Designing a minibinder against a metallo-beta-lactamase domain-containing protein

A site built around exposed beta strands poses a mixed chemical problem. Its backbone offers hydrogen bonds that demand precise alignment, while its side chains range from greasy to charged, and a partner has to accommodate them all at once. Here such a site belongs to a metallo-beta-lactamase domain-containing protein, and the partner is a 70-residue minibinder.

Target sequence: MKVILIPVTPFQQNCSIVVCETTQRAAVVDPGGDVARIIGEIERLNVSVEKVLLTHGHLDHCGGAKALATHYGVPIEGPHECDAFWIDQLPEQTRRFGFSDAAEAFTPERWLADGDSVRFGDESMEVYHCPGHTPGHVIFFSRAHRVAFVGDVLFAGSIGRTDFPRGNHADLIRAIREKLWPLGDDVTFVPGHGPASTFGEERRTNPHVRDGVPA

Starting binder: MKDSDFNIIETLYEDRVEIQLNFPSGRDLTPEEQAEAEAEFRRFARERDPRRPFRLERILNNRFRITYER

Nothing is measured in a lab: the structures and the effect of every swap are computed predictions.

In the starting model, the binder's first strand pairs with the target strand carrying V3, I4 and L5, while its second strand reaches target A196. Each candidate is compared with the template, meaning the best design so far.

1. Problem: What does S25A do in a binder loop? Solution: The prediction is essentially unchanged. Neither serine nor alanine keeps a steady contact with the target, so the lost hydroxyl appears to have no job at the interface. The starting design remains the template.

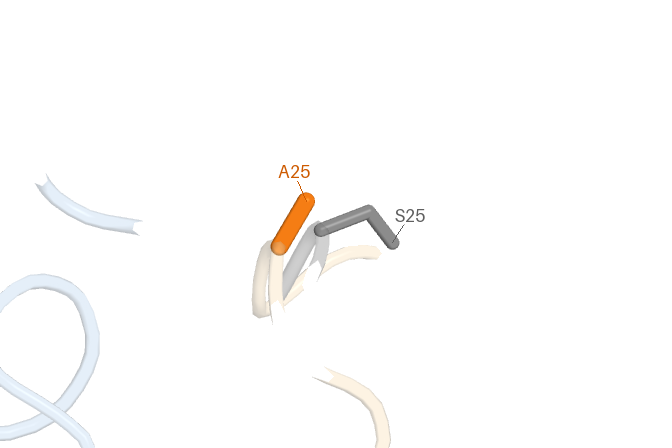
S25A has no target residue near enough to draw; close-ups show the old side chain in gray, the new one in orange and target residues in blue. Here and below, any dashes link polar atoms that lie close in one sampled model; the text counts only contacts that most of the models share.

2. Problem: How does R70L, which makes the binder's last residue hydrophobic, fare? Solution: It comes out level and is not kept. Neither side chain engages the target consistently. Elsewhere, the backbone of binder G26 gains a hydrogen bond to target R204, with no evident benefit.

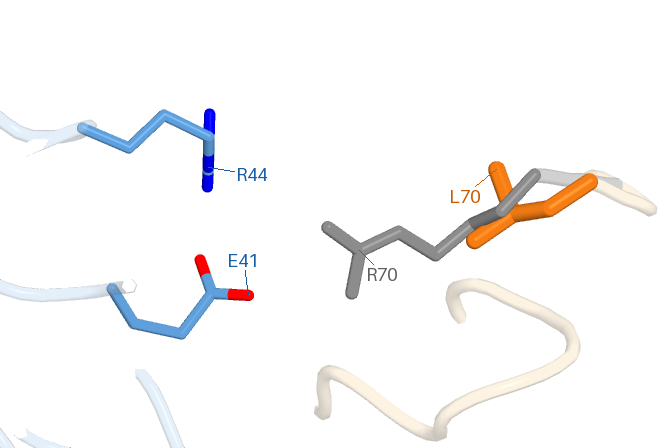
R70L is shown with target E41 and R44.

3. Problem: What follows from E14P, which puts proline in the loop after the binder's first strand? Solution: The modelled interaction holds steady, and the template stands. Proline rests against target R37 as glutamate does, suggesting that this contact does not depend on a negative charge.

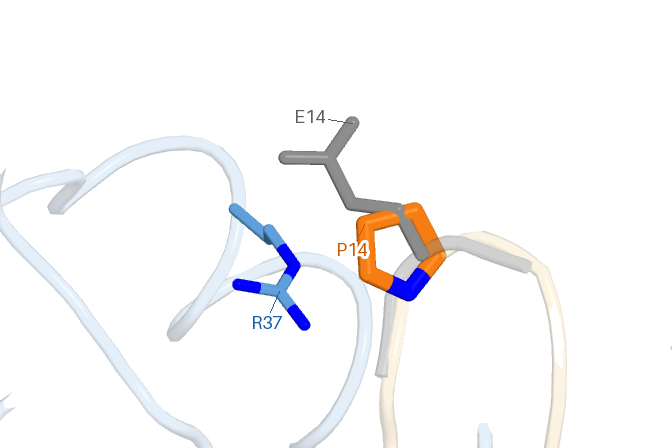
E14P is shown beside target R37.

4. Problem: Does trimming a binder loop side chain with R52A matter? Solution: On this template it makes no real difference to the prediction. Both residues lack a lasting target contact, and the arginine stays.

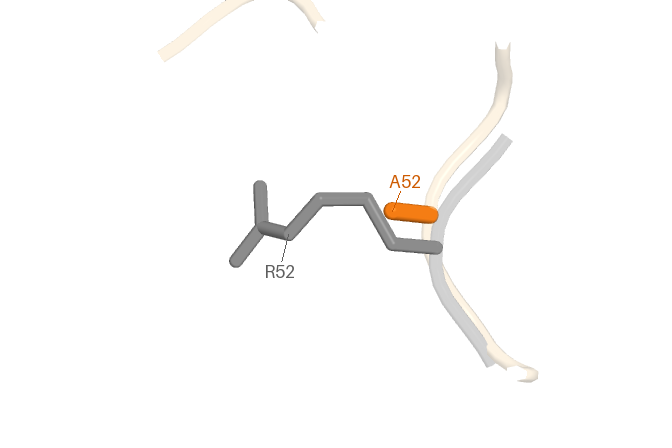
R52A is shown, with no target residue close enough to draw.

5. Problem: What happens with L12P, in the binder's first strand? Solution: The modelled interface deteriorates sharply. Proline still touches target I4 and E41, but leucine's backbone hydrogen bonds to target L5 and R37 disappear, and binder I9 loses target V3 and T188. Proline has no amide hydrogen to donate and restricts the backbone, which probably disrupts the strand pairing. Leucine stays.

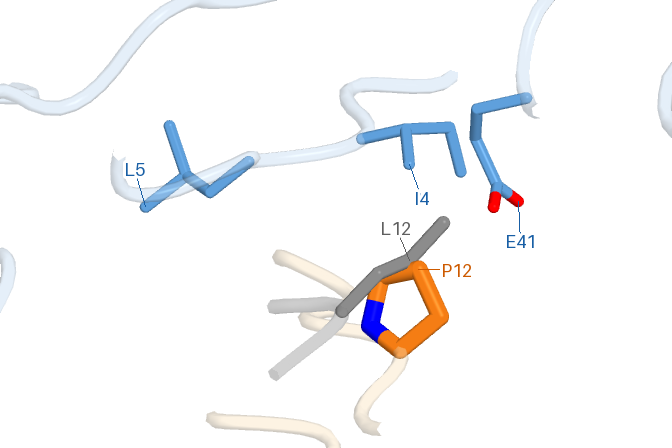
L12P is shown with target I4, L5 and E41.

6. Problem: How does a neutral, polar end to the binder, R70Q, compare? Solution: It ties with the template in the prediction and is set aside. Like arginine, glutamine finds no steady partner on the target.

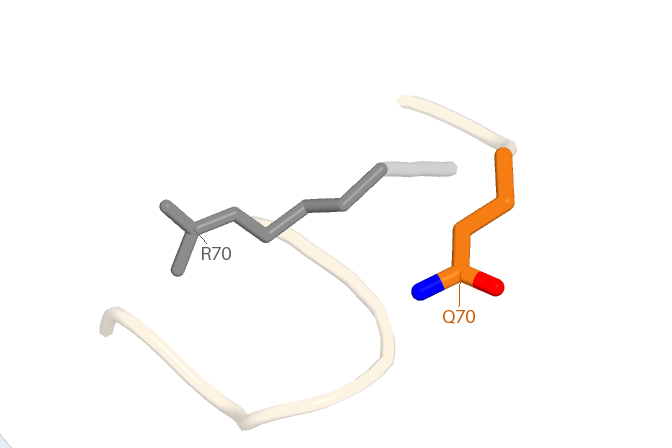
R70Q is shown with the old binder laid onto the new pose and no target residue within drawing range.

7. Problem: And a large aromatic residue there, R70W? Solution: Predicted binding is again about the same, so the template is unchanged. Tryptophan forms no persistent contact either. With such different replacements behaving alike, this position seems to contribute little.

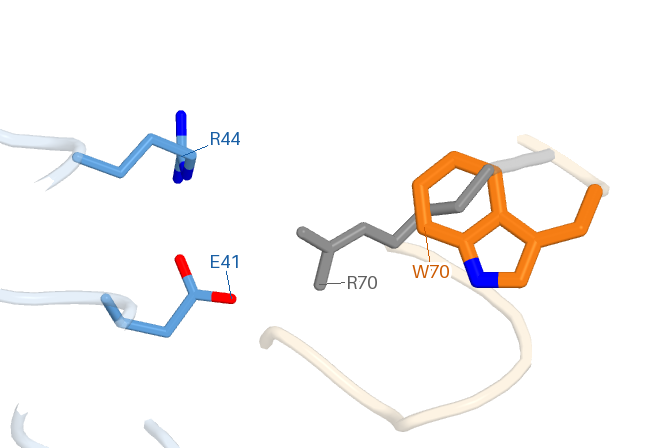
R70W is shown with target E41 and R44.

8. Problem: What is the effect of E10M, in the binder's first strand? Solution: The modelled interaction gets stronger, and E10M joins the template. Both residues make backbone hydrogen bonds with target V3 and L5 and lie against target I4. Methionine plausibly suits that hydrophobic neighbour better than a charged glutamate does. The pose also shifts: binder N7 leaves target T188 to touch V147 and hydrogen-bond to the backbones of M1 and H145, while binder I9 loses target V3. The gain may therefore not be purely local.

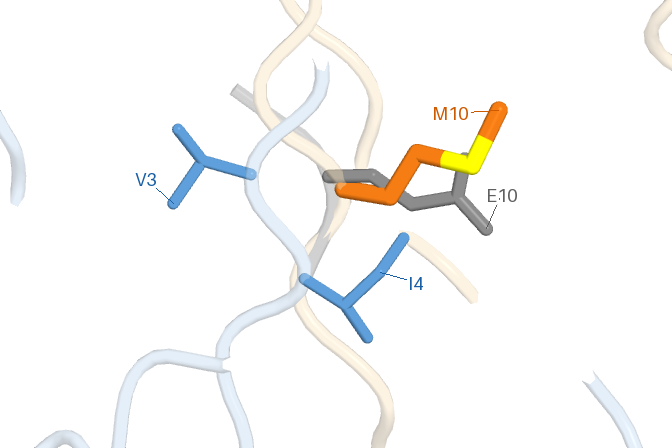
E10M is shown with target V3 and I4.

9. Problem: What does the loop swap R52A do now that the template carries M10? Solution: This candidate comes out far behind in the prediction and is dropped. It adopts a different pose, yet neither residue at position 52 has a steady target contact, so the contacts do not explain the loss. A swap that is neutral on one template need not be neutral on another.

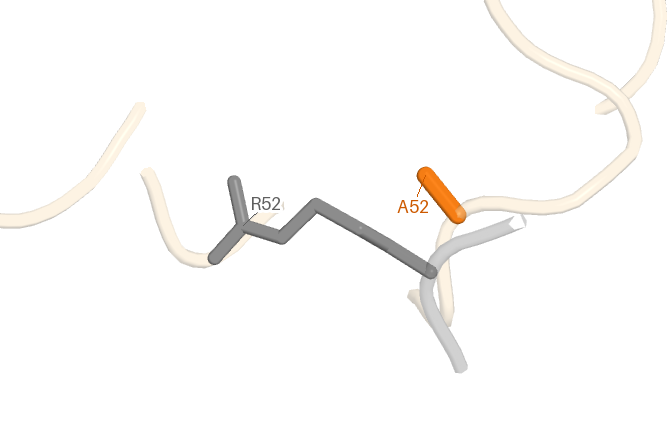
R52A is shown with the old binder laid onto the new pose and no target residue near enough to include.

10. Problem: How does I9V, one carbon shorter, fare in the binder's first strand? Solution: It is predicted to impair binding, so isoleucine stays. Both side chains contact target L5, but the smaller valine probably fills the hydrophobic space less completely.

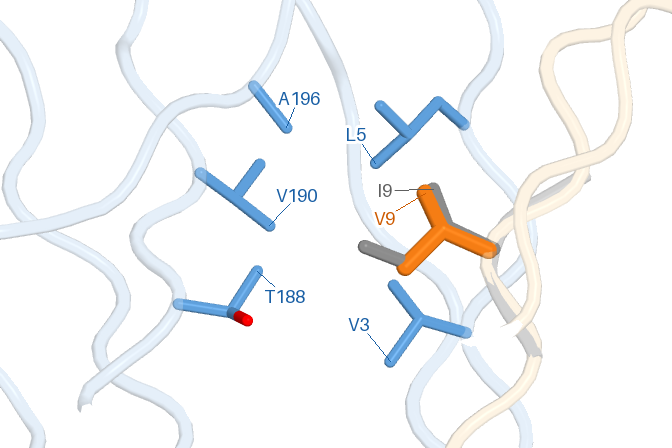
I9V is shown among target V3, L5, T188, V190 and A196.

11. Problem: What comes of P24K, in the loop after the binder's second strand? Solution: The modelled interaction gets weaker. Proline sits against target R146, whereas lysine only grazes target D186. The pose shifts, with binder N7 returning to target T188 and binder I9 regaining target V3. Losing proline's rigidity, or bringing a positive charge toward target R146, could be responsible. Proline is retained.

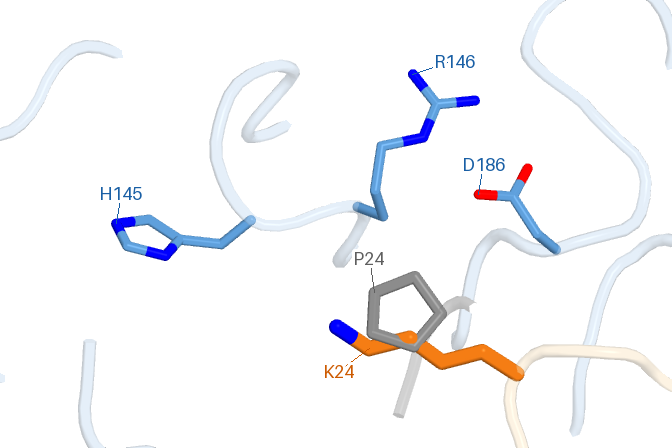
P24K is shown with target H145, R146 and D186.

12. Problem: What does a positive charge in the binder's first strand, L12K, do? Solution: It is predicted to diminish binding greatly and is not adopted. Lysine keeps leucine's backbone hydrogen bonds and its contacts with target I4 and E41, and even adds a salt bridge to E41. However, the pose shifts, and binder N7 loses target M1, H145 and V147. The salt bridge probably cannot repay the cost of placing a charge beside hydrophobic I4.

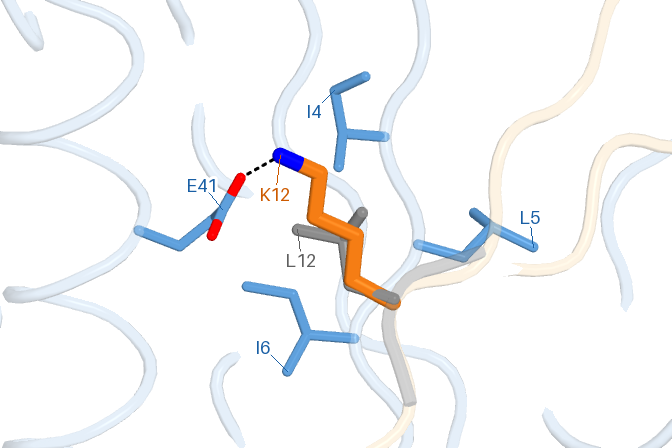
L12K is shown with target I4, L5, I6 and E41.

13. Problem: How does R48K, which preserves a charge in the binder's helix, compare? Solution: The modelled interface deteriorates markedly, and arginine stays. Both residues form a salt bridge with target E41. Arginine lies near the like-charged target R44, and lysine packs against it. Arginine's broad guanidinium group may fit this charged pair better, though the contacts alone do not account for so large a loss.

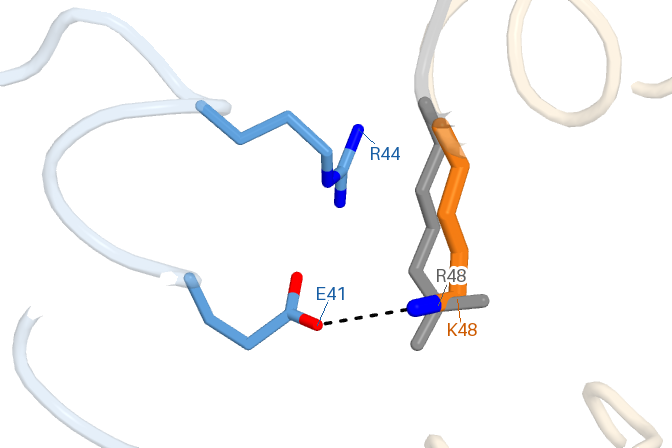
R48K is shown with target E41 and R44.

14. Problem: What does N22L do in the binder's second strand? Solution: It is predicted to boost binding and is carried forward alongside E10M. Asparagine only brushes target T188, while leucine settles against T188, A196, S197 and T198. This stretch is fairly polar, but its methyl groups likely give leucine a useful surface to cover. Elsewhere, binder N7 regains target T188 and binder I9 regains target V3, although binder N7 and I8 lose hydrogen bonds to the start of the target chain.

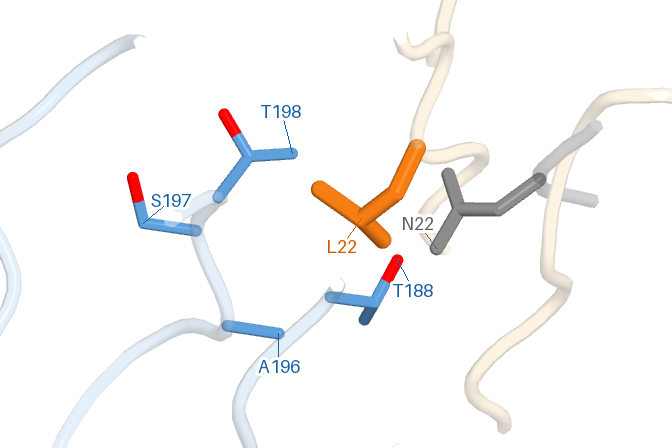
N22L is shown with target T188, A196, S197 and T198.

15. Problem: What follows from I9E, an acidic residue in the binder's first strand? Solution: The candidate falls far behind in the prediction and is discarded. Isoleucine nestles against target V3, L5 and T188. With glutamate, the binder cannot be placed reliably, so its contacts are unknown. Burying a carboxylate there is presumably costly, which, together with I9V, points to a need for hydrophobic bulk.

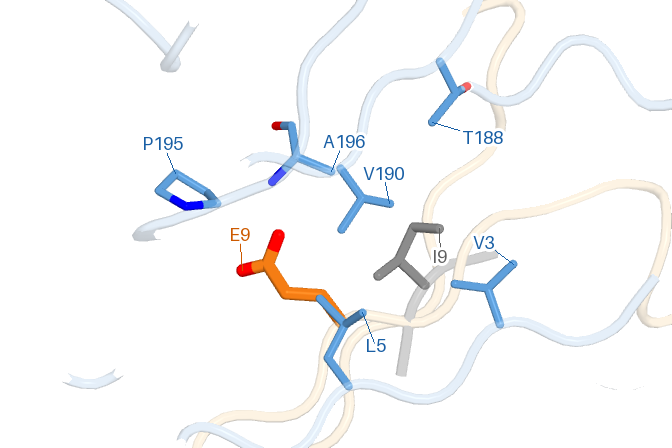
I9E is laid onto the earlier design's pose, among target V3, L5, T188, V190, P195 and A196.

16. Problem: How does the first-strand swap L12K fare with L22 in the template? Solution: The modelled interaction weakens, though less severely than before, and leucine stays. Leucine here touches target I4, I6 and E41. Lysine keeps I4 and the backbone pairing with target L5 and forms a salt bridge to E41, but it loses I6 and the hydrogen bond to target R37. It also approaches the positive target R44. Poorer packing and repulsion probably outweigh the new ion pair.

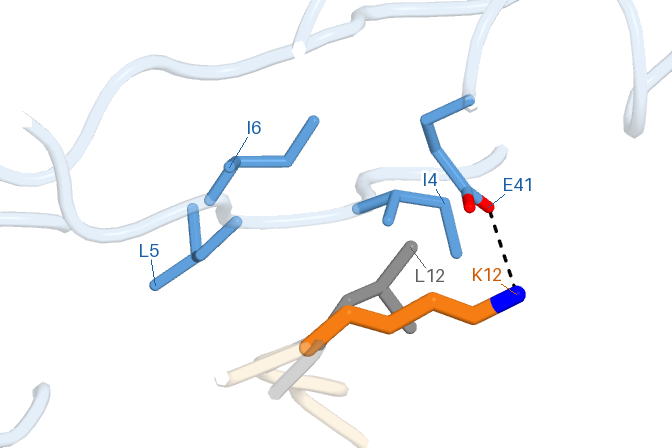
L12K is shown beside target I4, L5, I6 and E41.

The best design overall is E10M/N22L, which comes out far ahead of the start in the prediction and has a confidently modelled interface.

Final binder: MKDSDFNIIMTLYEDRVEIQLLFPSGRDLTPEEQAEAEAEFRRFARERDPRRPFRLERILNNRFRITYER

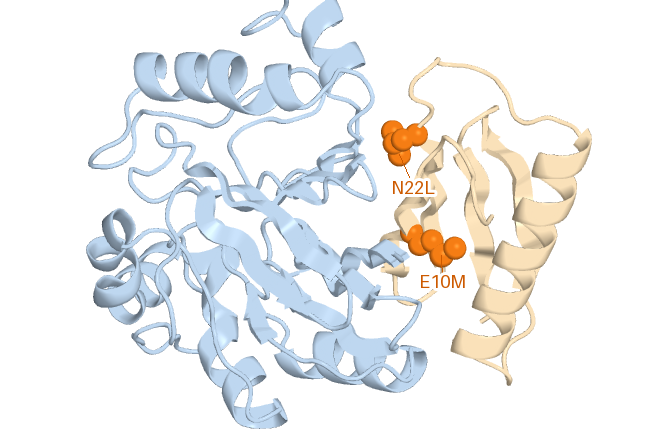
The whole final complex shows the target in pale blue and the binder in pale orange, with the E10M/N22L side chains as orange spheres.

What does this target want from a binder? The predictions favor a strand that pairs with target V3 and L5 through the backbone of binder positions 10 and 12, and that carries substantial hydrophobic side chains. Binder I9 covers target V3, L5 and T188, binder M10 lies on target I4, and binder L12 reaches target I4, I6 and E41. On the second strand, they favor leucine over asparagine at position 22, against target T188 and A196 through T198.

Around this core, the predictions favor arginine at binder position 48, opposite target E41, and proline at 24. Binder N7 and Q20 add hydrogen bonds, and T11, Y13 and F44 add packing, although no swap tests them.

The predictions disfavor a charge in place of binder I9 or L12, even when a salt bridge forms, as well as a smaller side chain at 9, proline at 12, and lysine at 24 or 48. Binder positions 14, 25 and 70 tolerate the swaps tried on the starting design, but R52 is best kept once M10 is present, despite having no steady contact with the target.